Interviewer: The target is a HEAT repeat domain-containing protein from Bacteroidaceae, possibly just one domain of it, and the binder is a nanobody.

Target sequence: MISTIEEYIRLCDSDCRSDNRRTIVEELSHDVVSTILNHYPERLVWLAHNKRLPLEVLEILSNNETEDIRFTVAMTRRCNRKIFENLLLDKSESIRLILVRNKKL

Starting nanobody: QVQLVESGGGLVQAGGSLRLSCAASGFTVRRHIMYWYRQAPGKEREWVAAIDPFGLETEYADSVKGRFTISRDNAKNTVYLQMNSLKPEDTAVYYCYVSLTRKYWGQGTQVTVSA

Backbone model:
Amino acid sequence: MISTIEEYIRLCDSDCRSDNRRTIVEELSHDVVSTILNHYPERLVWLAHNKRLPLEVLEILSNNETEDIRFTVAMTRRCNRKIFENLLLDKSESIRLILVRNKKL
Amino acid sequence: QVQLVESGGGLVQAGGSLRLSCAASGFTVRRHIMYWYRQAPGKEREWVAAIDPFGLETEYADSVKGRFTISRDNAKNTVYLQMNSLKPEDTAVYYCYVSLTRKYWGQGTQVTVSA
Repeated sequence: MISTIEEYIRLCDSDCRSDNRRTIVEELSHDVVSTILNHYPERLVWLAHNKRLPLEVLEILSNNETEDIRFTVAMTRRCNRKIFENLLLDKSESIRLILVRNKKL
Repeated sequence: QVQLVESGGGLVQAGGSLRLSCAASGFTVRRHIMYWYRQAPGKEREWVAAIDPFGLETEYADSVKGRFTISRDNAKNTVYLQMNSLKPEDTAVYYCYVSLTRKYWGQGTQVTVSA
């Protein structure tokens, strides 16, 4: 579990692939997630790749103004109904296409 | 200054292959989703492919899936589009794209597929 923003940032910015991978596969504390959401918008694409990220956080990110963040959410296999509804009406055609294929709806 | 420079376009017969390159500067491709788009004459620009920051997840438009492969070389800060089994309908200007603080497009590279 990654429990401090300093540790999360160090692991993300490391040249070591195993450090980077920890940010993808390990659970992040609520404090880390909240801090990134509120204060580090430039890291949201990377945050959205975390496989342990709560669906509530993915839902928030599915409404983000930045296309890359919404695209990242659409690439996951973790869409619930609300995320699907948000992305199905996305102004980006590429996001809509990926959503349909990834959900196999 | 952020810059994307495409290369590798050209004229090829149907059934042939081309590999496009997108050399990036002013940012690190490793940290961003990288995209290929294309625009055929008289048509809207359309998404072709995307690769995530980890390089393990890729997505493609239905029209190119199974024929095109997006990849990247983080050491060269470069993204590639391998295009196989090319068809005349693949004729277009191909663009590399990234969304950072704003949207950045390359100049494009022409791909022409003759029957």

How does the starting design sit?

Designer: Every structure and binding outcome here comes from a model, and none is a measurement. Numbering runs sequentially along each chain, with no antibody scheme.

The nanobody lies across a largely helical surface. Its Ile33, Tyr35, Trp47 and Ala50 gather around the target's Phe71, while Pro53 and Phe54 in CDR2 rest against the target's Trp46 and His49. At one end, the binder's Arg30 and Arg31 reach the target's Ser14 and Asp13. At the other, its Glu59 and Asp62 form salt bridges with the target's Arg101.

Interviewer: Is mutating the binder's arginine 31 to tyrosine likely to strengthen binding?

Designer: No, it is predicted to be about neutral. In CDR1, Arg31 forms a salt bridge with the target's Asp13 but also sits near the like charge of its Arg43. Tyrosine hydrogen-bonds to Asp13 and packs against that residue and the target's Trp46. Giving up both an attraction and a repulsion may be an even trade. The starting design remains the parent sequence.

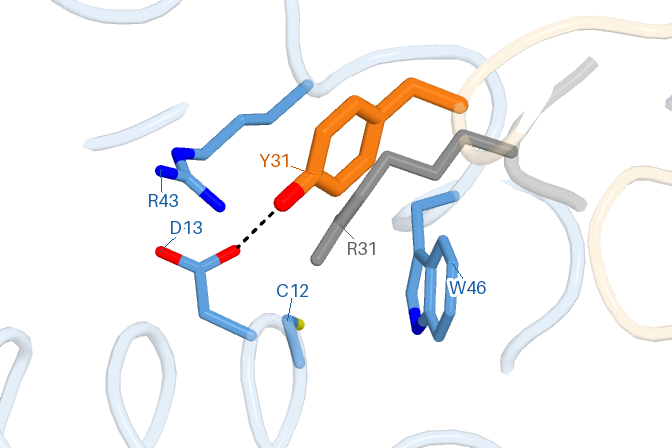
Arginine 31 to tyrosine near the target's Asp13, Arg43 and Trp46, with the old side chain in gray, the new one in orange and target residues in blue. Each close-up shows one of several predicted models, with close polar atoms joined by dashes; the discussion ignores those that don't recur across predictions.

Interviewer: Say what isoleucine 33 to serine does to the interaction with the target.

Designer: It is predicted to loosen it, so the parent sequence stays. Ile33, also in CDR1, lies against the target's Asp68, Phe71 and Thr72. The mutant has no reliable placement, so I can't describe new contacts, but a small polar serine probably leaves that space poorly filled.

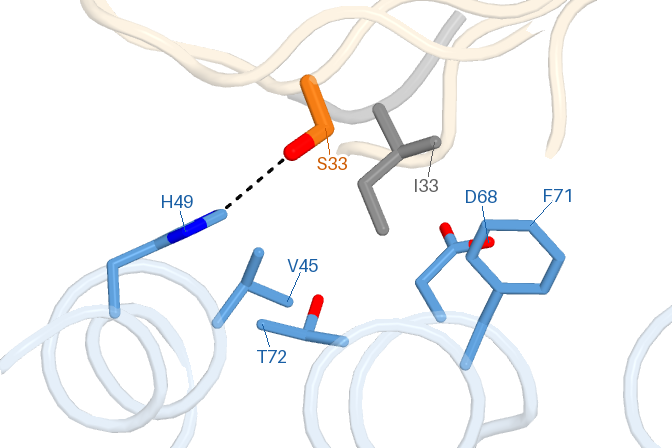
Isoleucine 33 to serine beside the target's Asp68, Phe71 and Thr72.

Interviewer: If tyrosine 35 to histidine went into the binder, would the complex be more or less stable?

Designer: Far more stable, the model says, and this mutant becomes the parent sequence. At this CDR1 position, both rings hydrogen-bond to the target's Asp68 and pack against Asp68 and Phe71. What's new is that Ser99, in the binder's CDR3, also meets Asp68. The smaller ring may let the surfaces settle closer, though the contacts alone don't explain so large a gain.

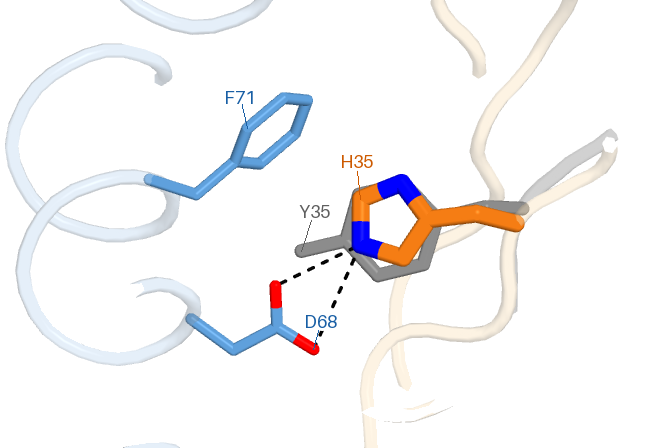
Tyrosine 35 to histidine with the target's Asp68 and Phe71.

Interviewer: I'm worried phenylalanine 54 to glycine might wreck binding. Should I be?

Designer: Yes, predicted binding gets much worse, and the mutation is dropped. The Phe54 ring sits among the target's Ile24, Trp46 and His49, whereas glycine only grazes Trp46. With no side chain there, the binder presumably loses an important piece of hydrophobic burial.

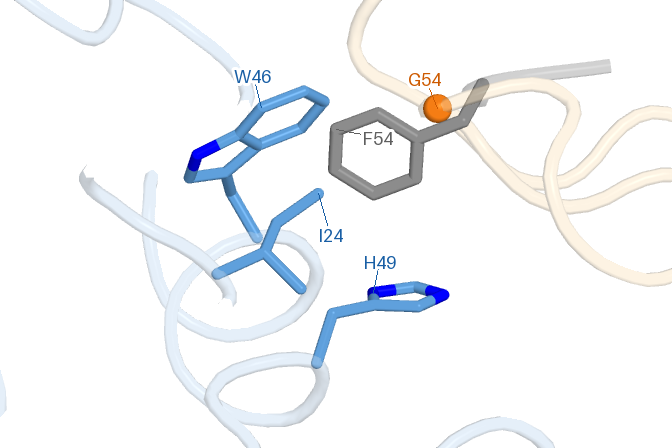
Phenylalanine 54 to glycine by the target's Ile24, Trp46 and His49.

Interviewer: Is serine 99 to lysine likely to strengthen binding?

Designer: No, it is expected to weaken it greatly, so serine stays. Ser99 sits against the target's Asp68, and the model can't place the lysine mutant with confidence. A positive charge might look attractive beside an aspartate, but there may be no room for so long a side chain.

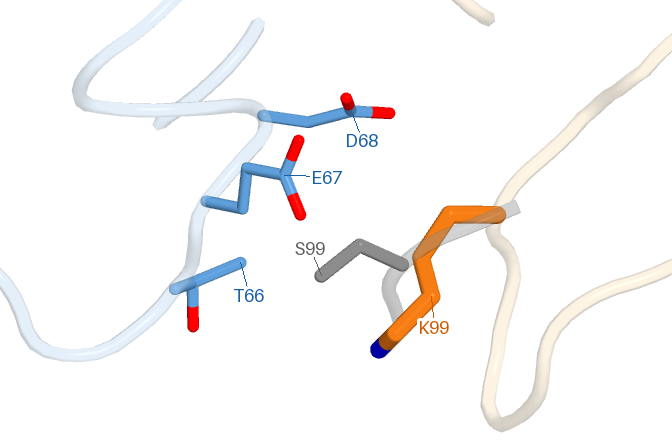
Serine 99 to lysine near the target's Thr66, Glu67 and Asp68.

Interviewer: Take arginine 30 to tyrosine, histidine 35 to methionine and phenylalanine 54 to leucine together. What do they do to the interaction?

Designer: They loosen it severely in the prediction, and none is kept. In the parent sequence, Arg30 hydrogen-bonds to the target's Asn20 and to the backbone of its Cys12 and Ser14. His35 holds the target's Asp68, and Phe54 covers its Trp46 patch. The mutant finds no convincing pose. Methionine is a poor substitute for histidine as a hydrogen-bond partner, but I can't assign the loss to any one mutation.

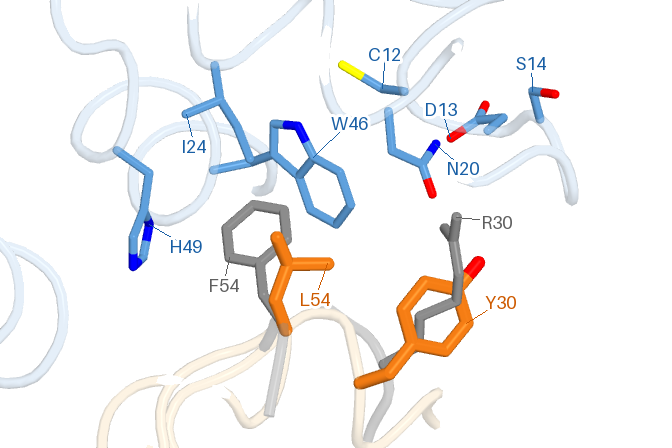
Arginine 30 to tyrosine and phenylalanine 54 to leucine, with the mutant laid onto the earlier design's pose, near the target's Cys12, Ser14, Asn20, Ile24 and Trp46.

Interviewer: With isoleucine 33 to arginine, would the complex be more or less stable?

Designer: Much less stable, by prediction, so isoleucine remains. Ile33 now touches the target's Val45 as well as Asp68, Phe71 and Thr72, and the arginine mutant's placement is uncertain. Since serine also does poorly, I infer that this spot suits a medium-sized nonpolar side chain, even with an aspartate nearby.

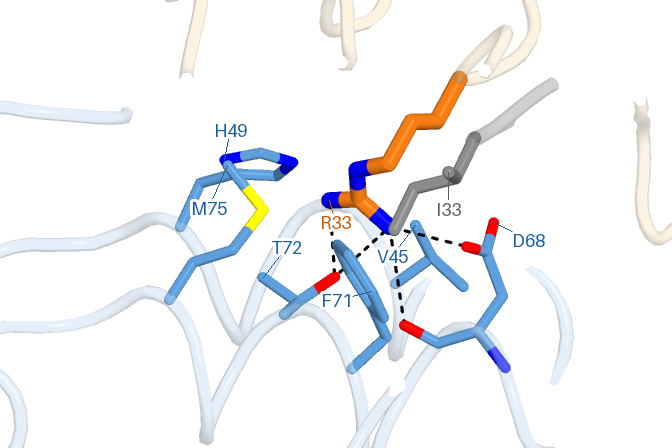
Isoleucine 33 to arginine among the target's Val45, Asp68, Phe71 and Thr72.

Interviewer: Should I worry that phenylalanine 54 to leucine, on its own, might wreck binding?

Designer: No, it seems to leave predicted binding alone, and the parent sequence stands. Leucine keeps the packing on the target's Ile24 and Trp46 but loses His49, while the binder's Tyr97 gains packing on the target's Glu67. Hydrophobic bulk apparently matters more here than aromaticity. It also suggests that leucine alone doesn't account for the earlier triple mutant's loss.

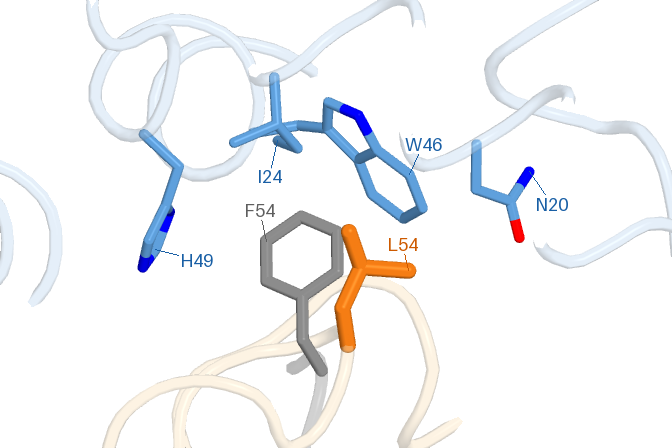
Phenylalanine 54 to leucine with the target's Ile24, Trp46 and His49.

Interviewer: Are isoleucine 33 to leucine, phenylalanine 54 to tyrosine and tyrosine 97 to arginine, combined, likely to strengthen binding?

Designer: No, the set is predicted to be about neutral and isn't carried forward. Leu33 keeps the target's Asp68 and Phe71 but loses Val45 and Thr72. Tyr54 covers the same residues as phenylalanine. In CDR3, Arg97 replaces a hydrogen bond to the target's Glu67 with salt bridges to Glu67 and Asp68, and the binder's Lys103 also pairs with Glu67. Gains in charge pairing may be offsetting losses elsewhere.

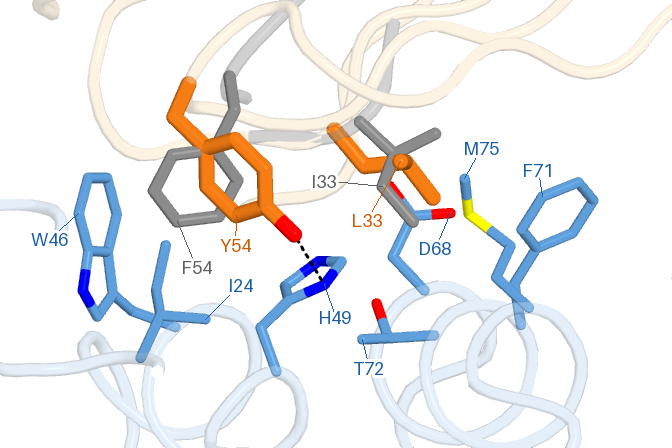
Phenylalanine 54 to tyrosine and isoleucine 33 to leucine, with the target's Ile24, Trp46, His49, Asp68 and Phe71.

Interviewer: What does phenylalanine 54 to tyrosine do to the interaction by itself?

Designer: It loosens the modelled interaction, so phenylalanine stays. Tyrosine still meets the target's Ile24 and Trp46, but it leaves His49 and lies against Asn20 and Arg21. The added hydroxyl may draw the ring toward that polar edge. That shift is absent from the previous mutant, so tyrosine's effect seems to depend on the accompanying mutations.

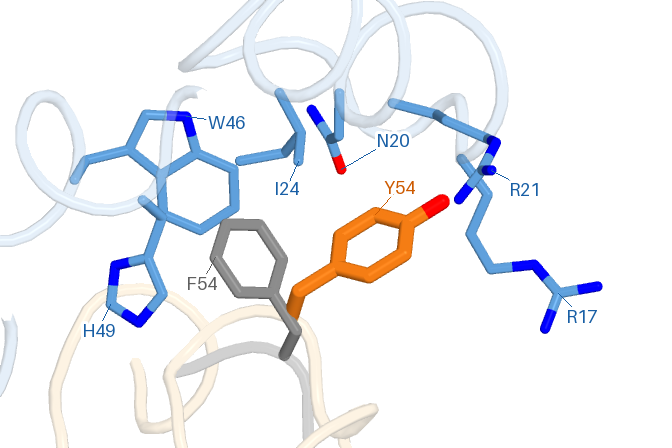
Phenylalanine 54 to tyrosine among the target's Asn20, Arg21, Ile24, Trp46 and His49.

Interviewer: If arginine 31 to serine went in, would the complex be more or less stable?

Designer: About equally stable in the model, and the parent sequence is unchanged. The salt bridge to the target's Asp13 goes, along with the repulsion from its Arg43. Serine just brushes the target's Val45, and the binder's Arg30 picks up packing on the target's Trp46. Taken with the tyrosine result, this suggests position 31 is forgiving.

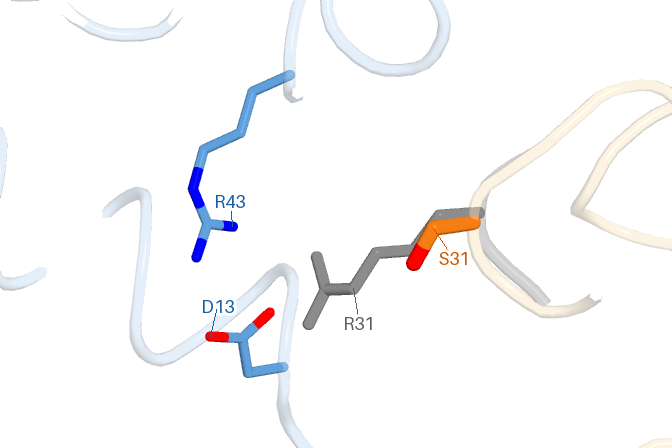
Arginine 31 to serine near the target's Asp13 and Arg43.

Interviewer: I'm worried glutamate 59 to methionine might wreck binding. Should I be?

Designer: No, predicted binding holds about level, though the mutation isn't adopted. Glu59, in CDR2, lies along the target's Met75 and Ile98 and forms a salt bridge with its Arg101. Methionine keeps the packing without the charge. The bridge looks dispensable, at least when a similarly slender side chain covers that nonpolar surface.

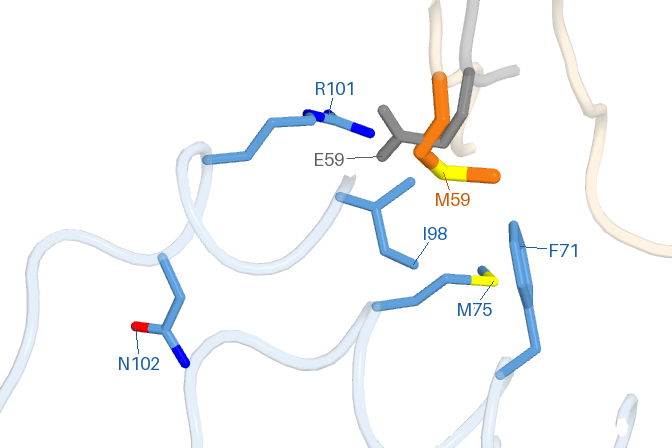
Glutamate 59 to methionine beside the target's Met75, Ile98 and Arg101.

Interviewer: Is the combination of isoleucine 33 to tyrosine, histidine 35 to tryptophan and proline 53 to methionine likely to strengthen binding?

Designer: No, the prediction is far weaker binding, and the whole set is dropped. Tyr33 keeps the target's Phe71 and Thr72 but trades Val45 and Asp68 for His49 and Met75. Trp35 still rests on the target's Asp68 and Phe71, without the hydrogen bond. Met53 touches the same residues as proline. Enlarging all three may crowd the centre of the interface, though their effects can't be separated.

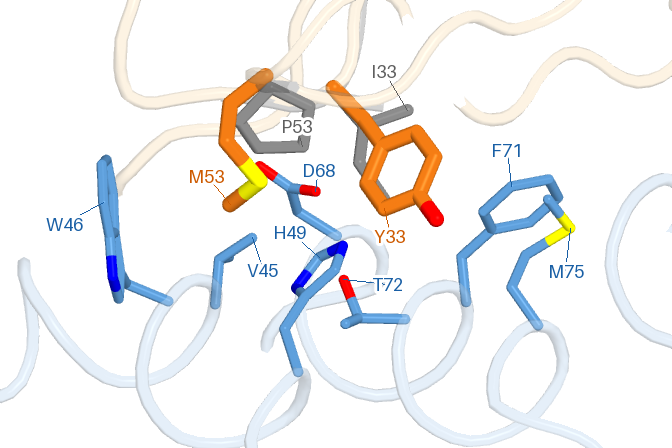
Isoleucine 33 to tyrosine and proline 53 to methionine, with the target's Val45, Trp46, His49, Phe71 and Met75.

Interviewer: Say what proline 53 to lysine does to the interaction.

Designer: It is predicted to loosen it drastically, so proline stays. Pro53 nestles against the target's Val45, Trp46 and His49, and no dependable pose emerges for the mutant. Lysine brings a charge to a largely nonpolar spot and removes proline's restraint on the CDR2 backbone. Either could be responsible.

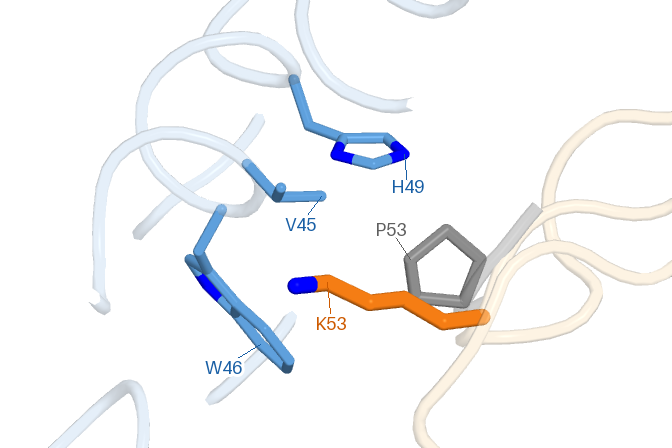
Proline 53 to lysine by the target's Val45, Trp46 and His49.

Interviewer: Would glutamate 59 to tryptophan make the complex more or less stable?

Designer: Less stable, as computed, and it isn't kept. Tryptophan adds the target's Phe71 to the packing on Met75 and Ile98, and loses the bridge to Arg101. Elsewhere, the binder's Pro53 comes off the target's Trp46, and Phe54 meets the target's Asn20. Methionine loses the same bridge harmlessly, so the likelier cause is bulk displacing CDR2.

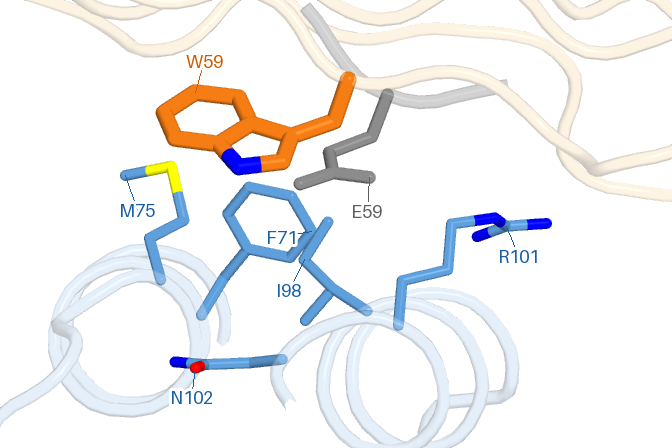
Glutamate 59 to tryptophan near the target's Phe71, Met75, Ile98 and Arg101.

Interviewer: Should I worry about serine 99 to phenylalanine wrecking binding?

Designer: Yes, binding is predicted to worsen, though less than with lysine, and serine is retained. The ring touches the target's Thr66 as well as Asp68, but the extra contact brings no benefit. With both larger replacements doing poorly, a small residue probably fits best here.

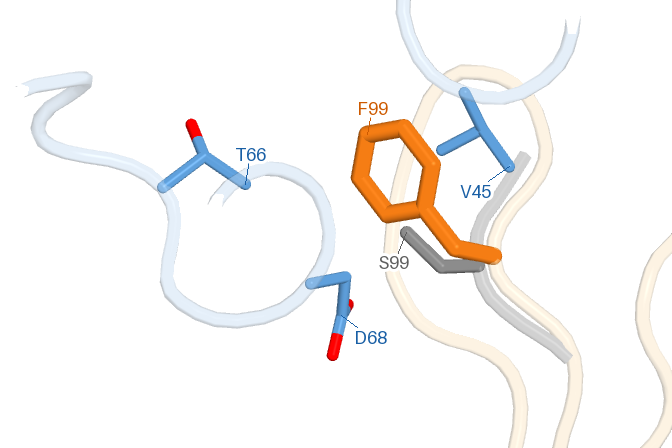
Serine 99 to phenylalanine, with the old binder laid onto the new pose, near the target's Thr66 and Asp68.

Interviewer: Are arginine 31 to tyrosine, aspartate 52 to valine and glycine 55 to glutamine, together, likely to strengthen binding?

Designer: Yes, the model favors them, and this mutant becomes the parent sequence. Tyr31 swaps the salt bridge with the target's Asp13 for a hydrogen bond, sheds the repulsion from Arg43 and packs against Trp46. In CDR2, Asp52 has only slight contact with the target's His49 and Met75, while valine sits properly against both. Gln55 skims the target's Arg21 and Ile24, where glycine has no steady contact. The binder's Tyr97 also gains packing on the target's Glu67.

A nonpolar residue beside a methionine makes chemical sense, and Tyr31 alone is neutral in the starting design, but nothing isolates the source of the gain.

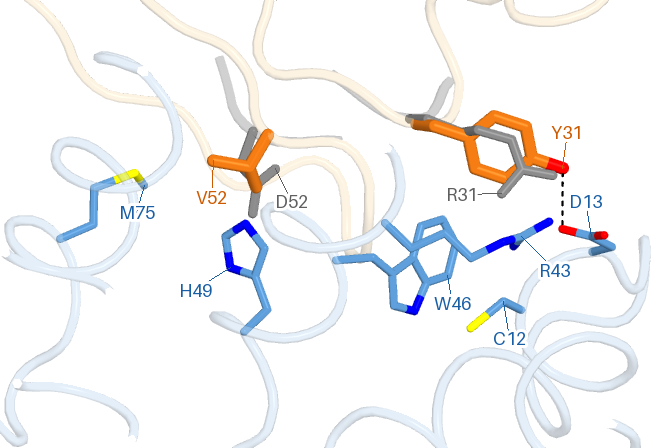
Arginine 31 to tyrosine and aspartate 52 to valine, with the target's Asp13, Arg43, Trp46, His49 and Met75.

Interviewer: What does valine 29 to phenylalanine do to the interaction?

Designer: It tightens the predicted interaction and joins the parent sequence. Neither residue at this CDR1 position makes steady contact with the target, but the neighbours shift. Arg30 gains a salt bridge to the target's Asp13 and packing on Trp46, while losing its hydrogen bond to Asn20. Tyr31 moves from the target's Trp46 to its Glu42, and Ser99 loses a backbone hydrogen bond to the target's Asp68. I infer an indirect effect, with the larger side chain reshaping the loop.

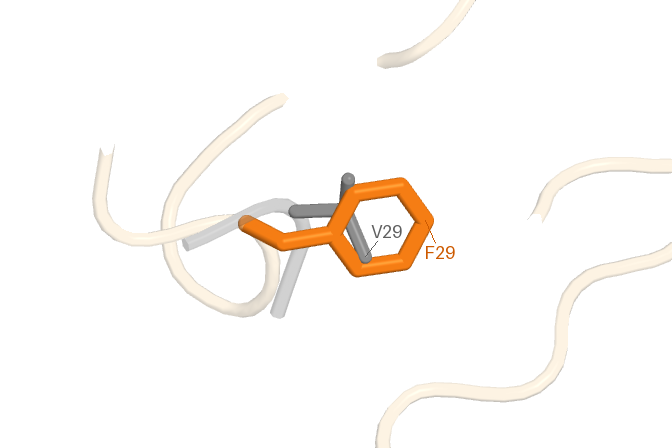
Valine 29 to phenylalanine, with no target residue close enough to be drawn.

Interviewer: If phenylalanine 54 to aspartate went in, would the complex be more or less stable?

Designer: Less stable, the model predicts, so the mutation is left out. Phe54 here packs against the target's Asn20, Ile24 and Trp46. Aspartate gives that up and only brushes the target's Arg17 and Arg21, while the binder's Arg30 loses its contact with Trp46. Nearby positive charges apparently can't repay the lost hydrophobic packing.

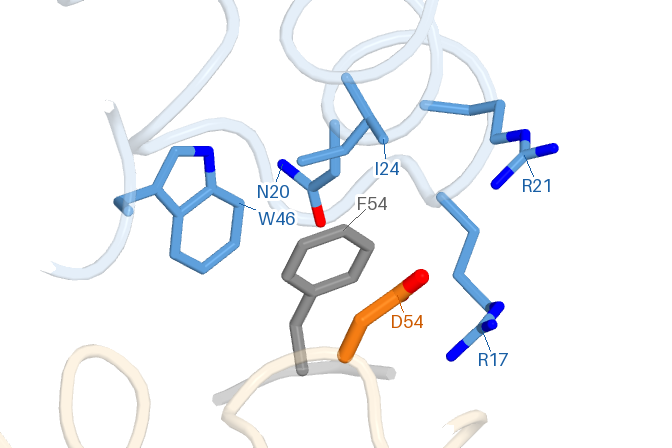
Phenylalanine 54 to aspartate among the target's Arg17, Arg21, Ile24 and Trp46.

Interviewer: Which design comes out best overall?

Designer: The one carrying valine 29 to phenylalanine, arginine 31 to tyrosine, tyrosine 35 to histidine, aspartate 52 to valine and glycine 55 to glutamine. It is predicted to bind far better than the starting design, and its interface is modelled with confidence.

Final nanobody: QVQLVESGGGLVQAGGSLRLSCAASGFTFRYHIMHWYRQAPGKEREWVAAIVPFQLETEYADSVKGRFTISRDNAKNTVYLQMNSLKPEDTAVYYCYVSLTRKYWGQGTQVTVSA

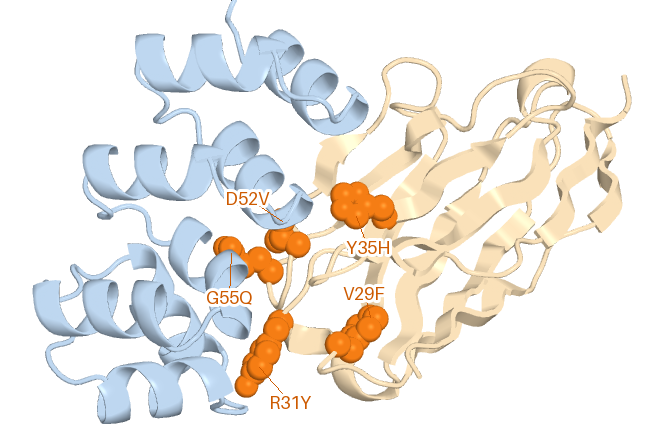
The whole final complex, with the target in pale blue, the binder in pale orange and the side chains that differ from the start as orange spheres.

Interviewer: So what does this target want from a binder?

Designer: The predictions favor a close fit around the target's Asp68 and Phe71. That means a medium-sized nonpolar residue such as isoleucine at binder position 33, a compact hydrogen-bonding histidine at 35 and a small serine at 99. Over the target's Trp46 and its neighbours, they favor proline at 53 and phenylalanine or leucine at 54. Valine at 52 covers the target's His49 and Met75, although its support comes only from a combined mutant.

The edges look more tolerant. Binder position 31 accepts arginine, tyrosine or serine, and 59 accepts glutamate or methionine. Phenylalanine at 29 seems to help by positioning Arg30 and Tyr31. The binder's Trp47 on the target's Phe71, and its Asp62 paired with the target's Arg101, are present from start to finish but are never varied.

The predictions argue against serine or arginine at 33, lysine at 53, glycine, aspartate or a lone change to tyrosine at 54, and bulky residues at 59 or 99. Above all, they disfavor giving up snug packing to put a charge near an opposite charge on the target.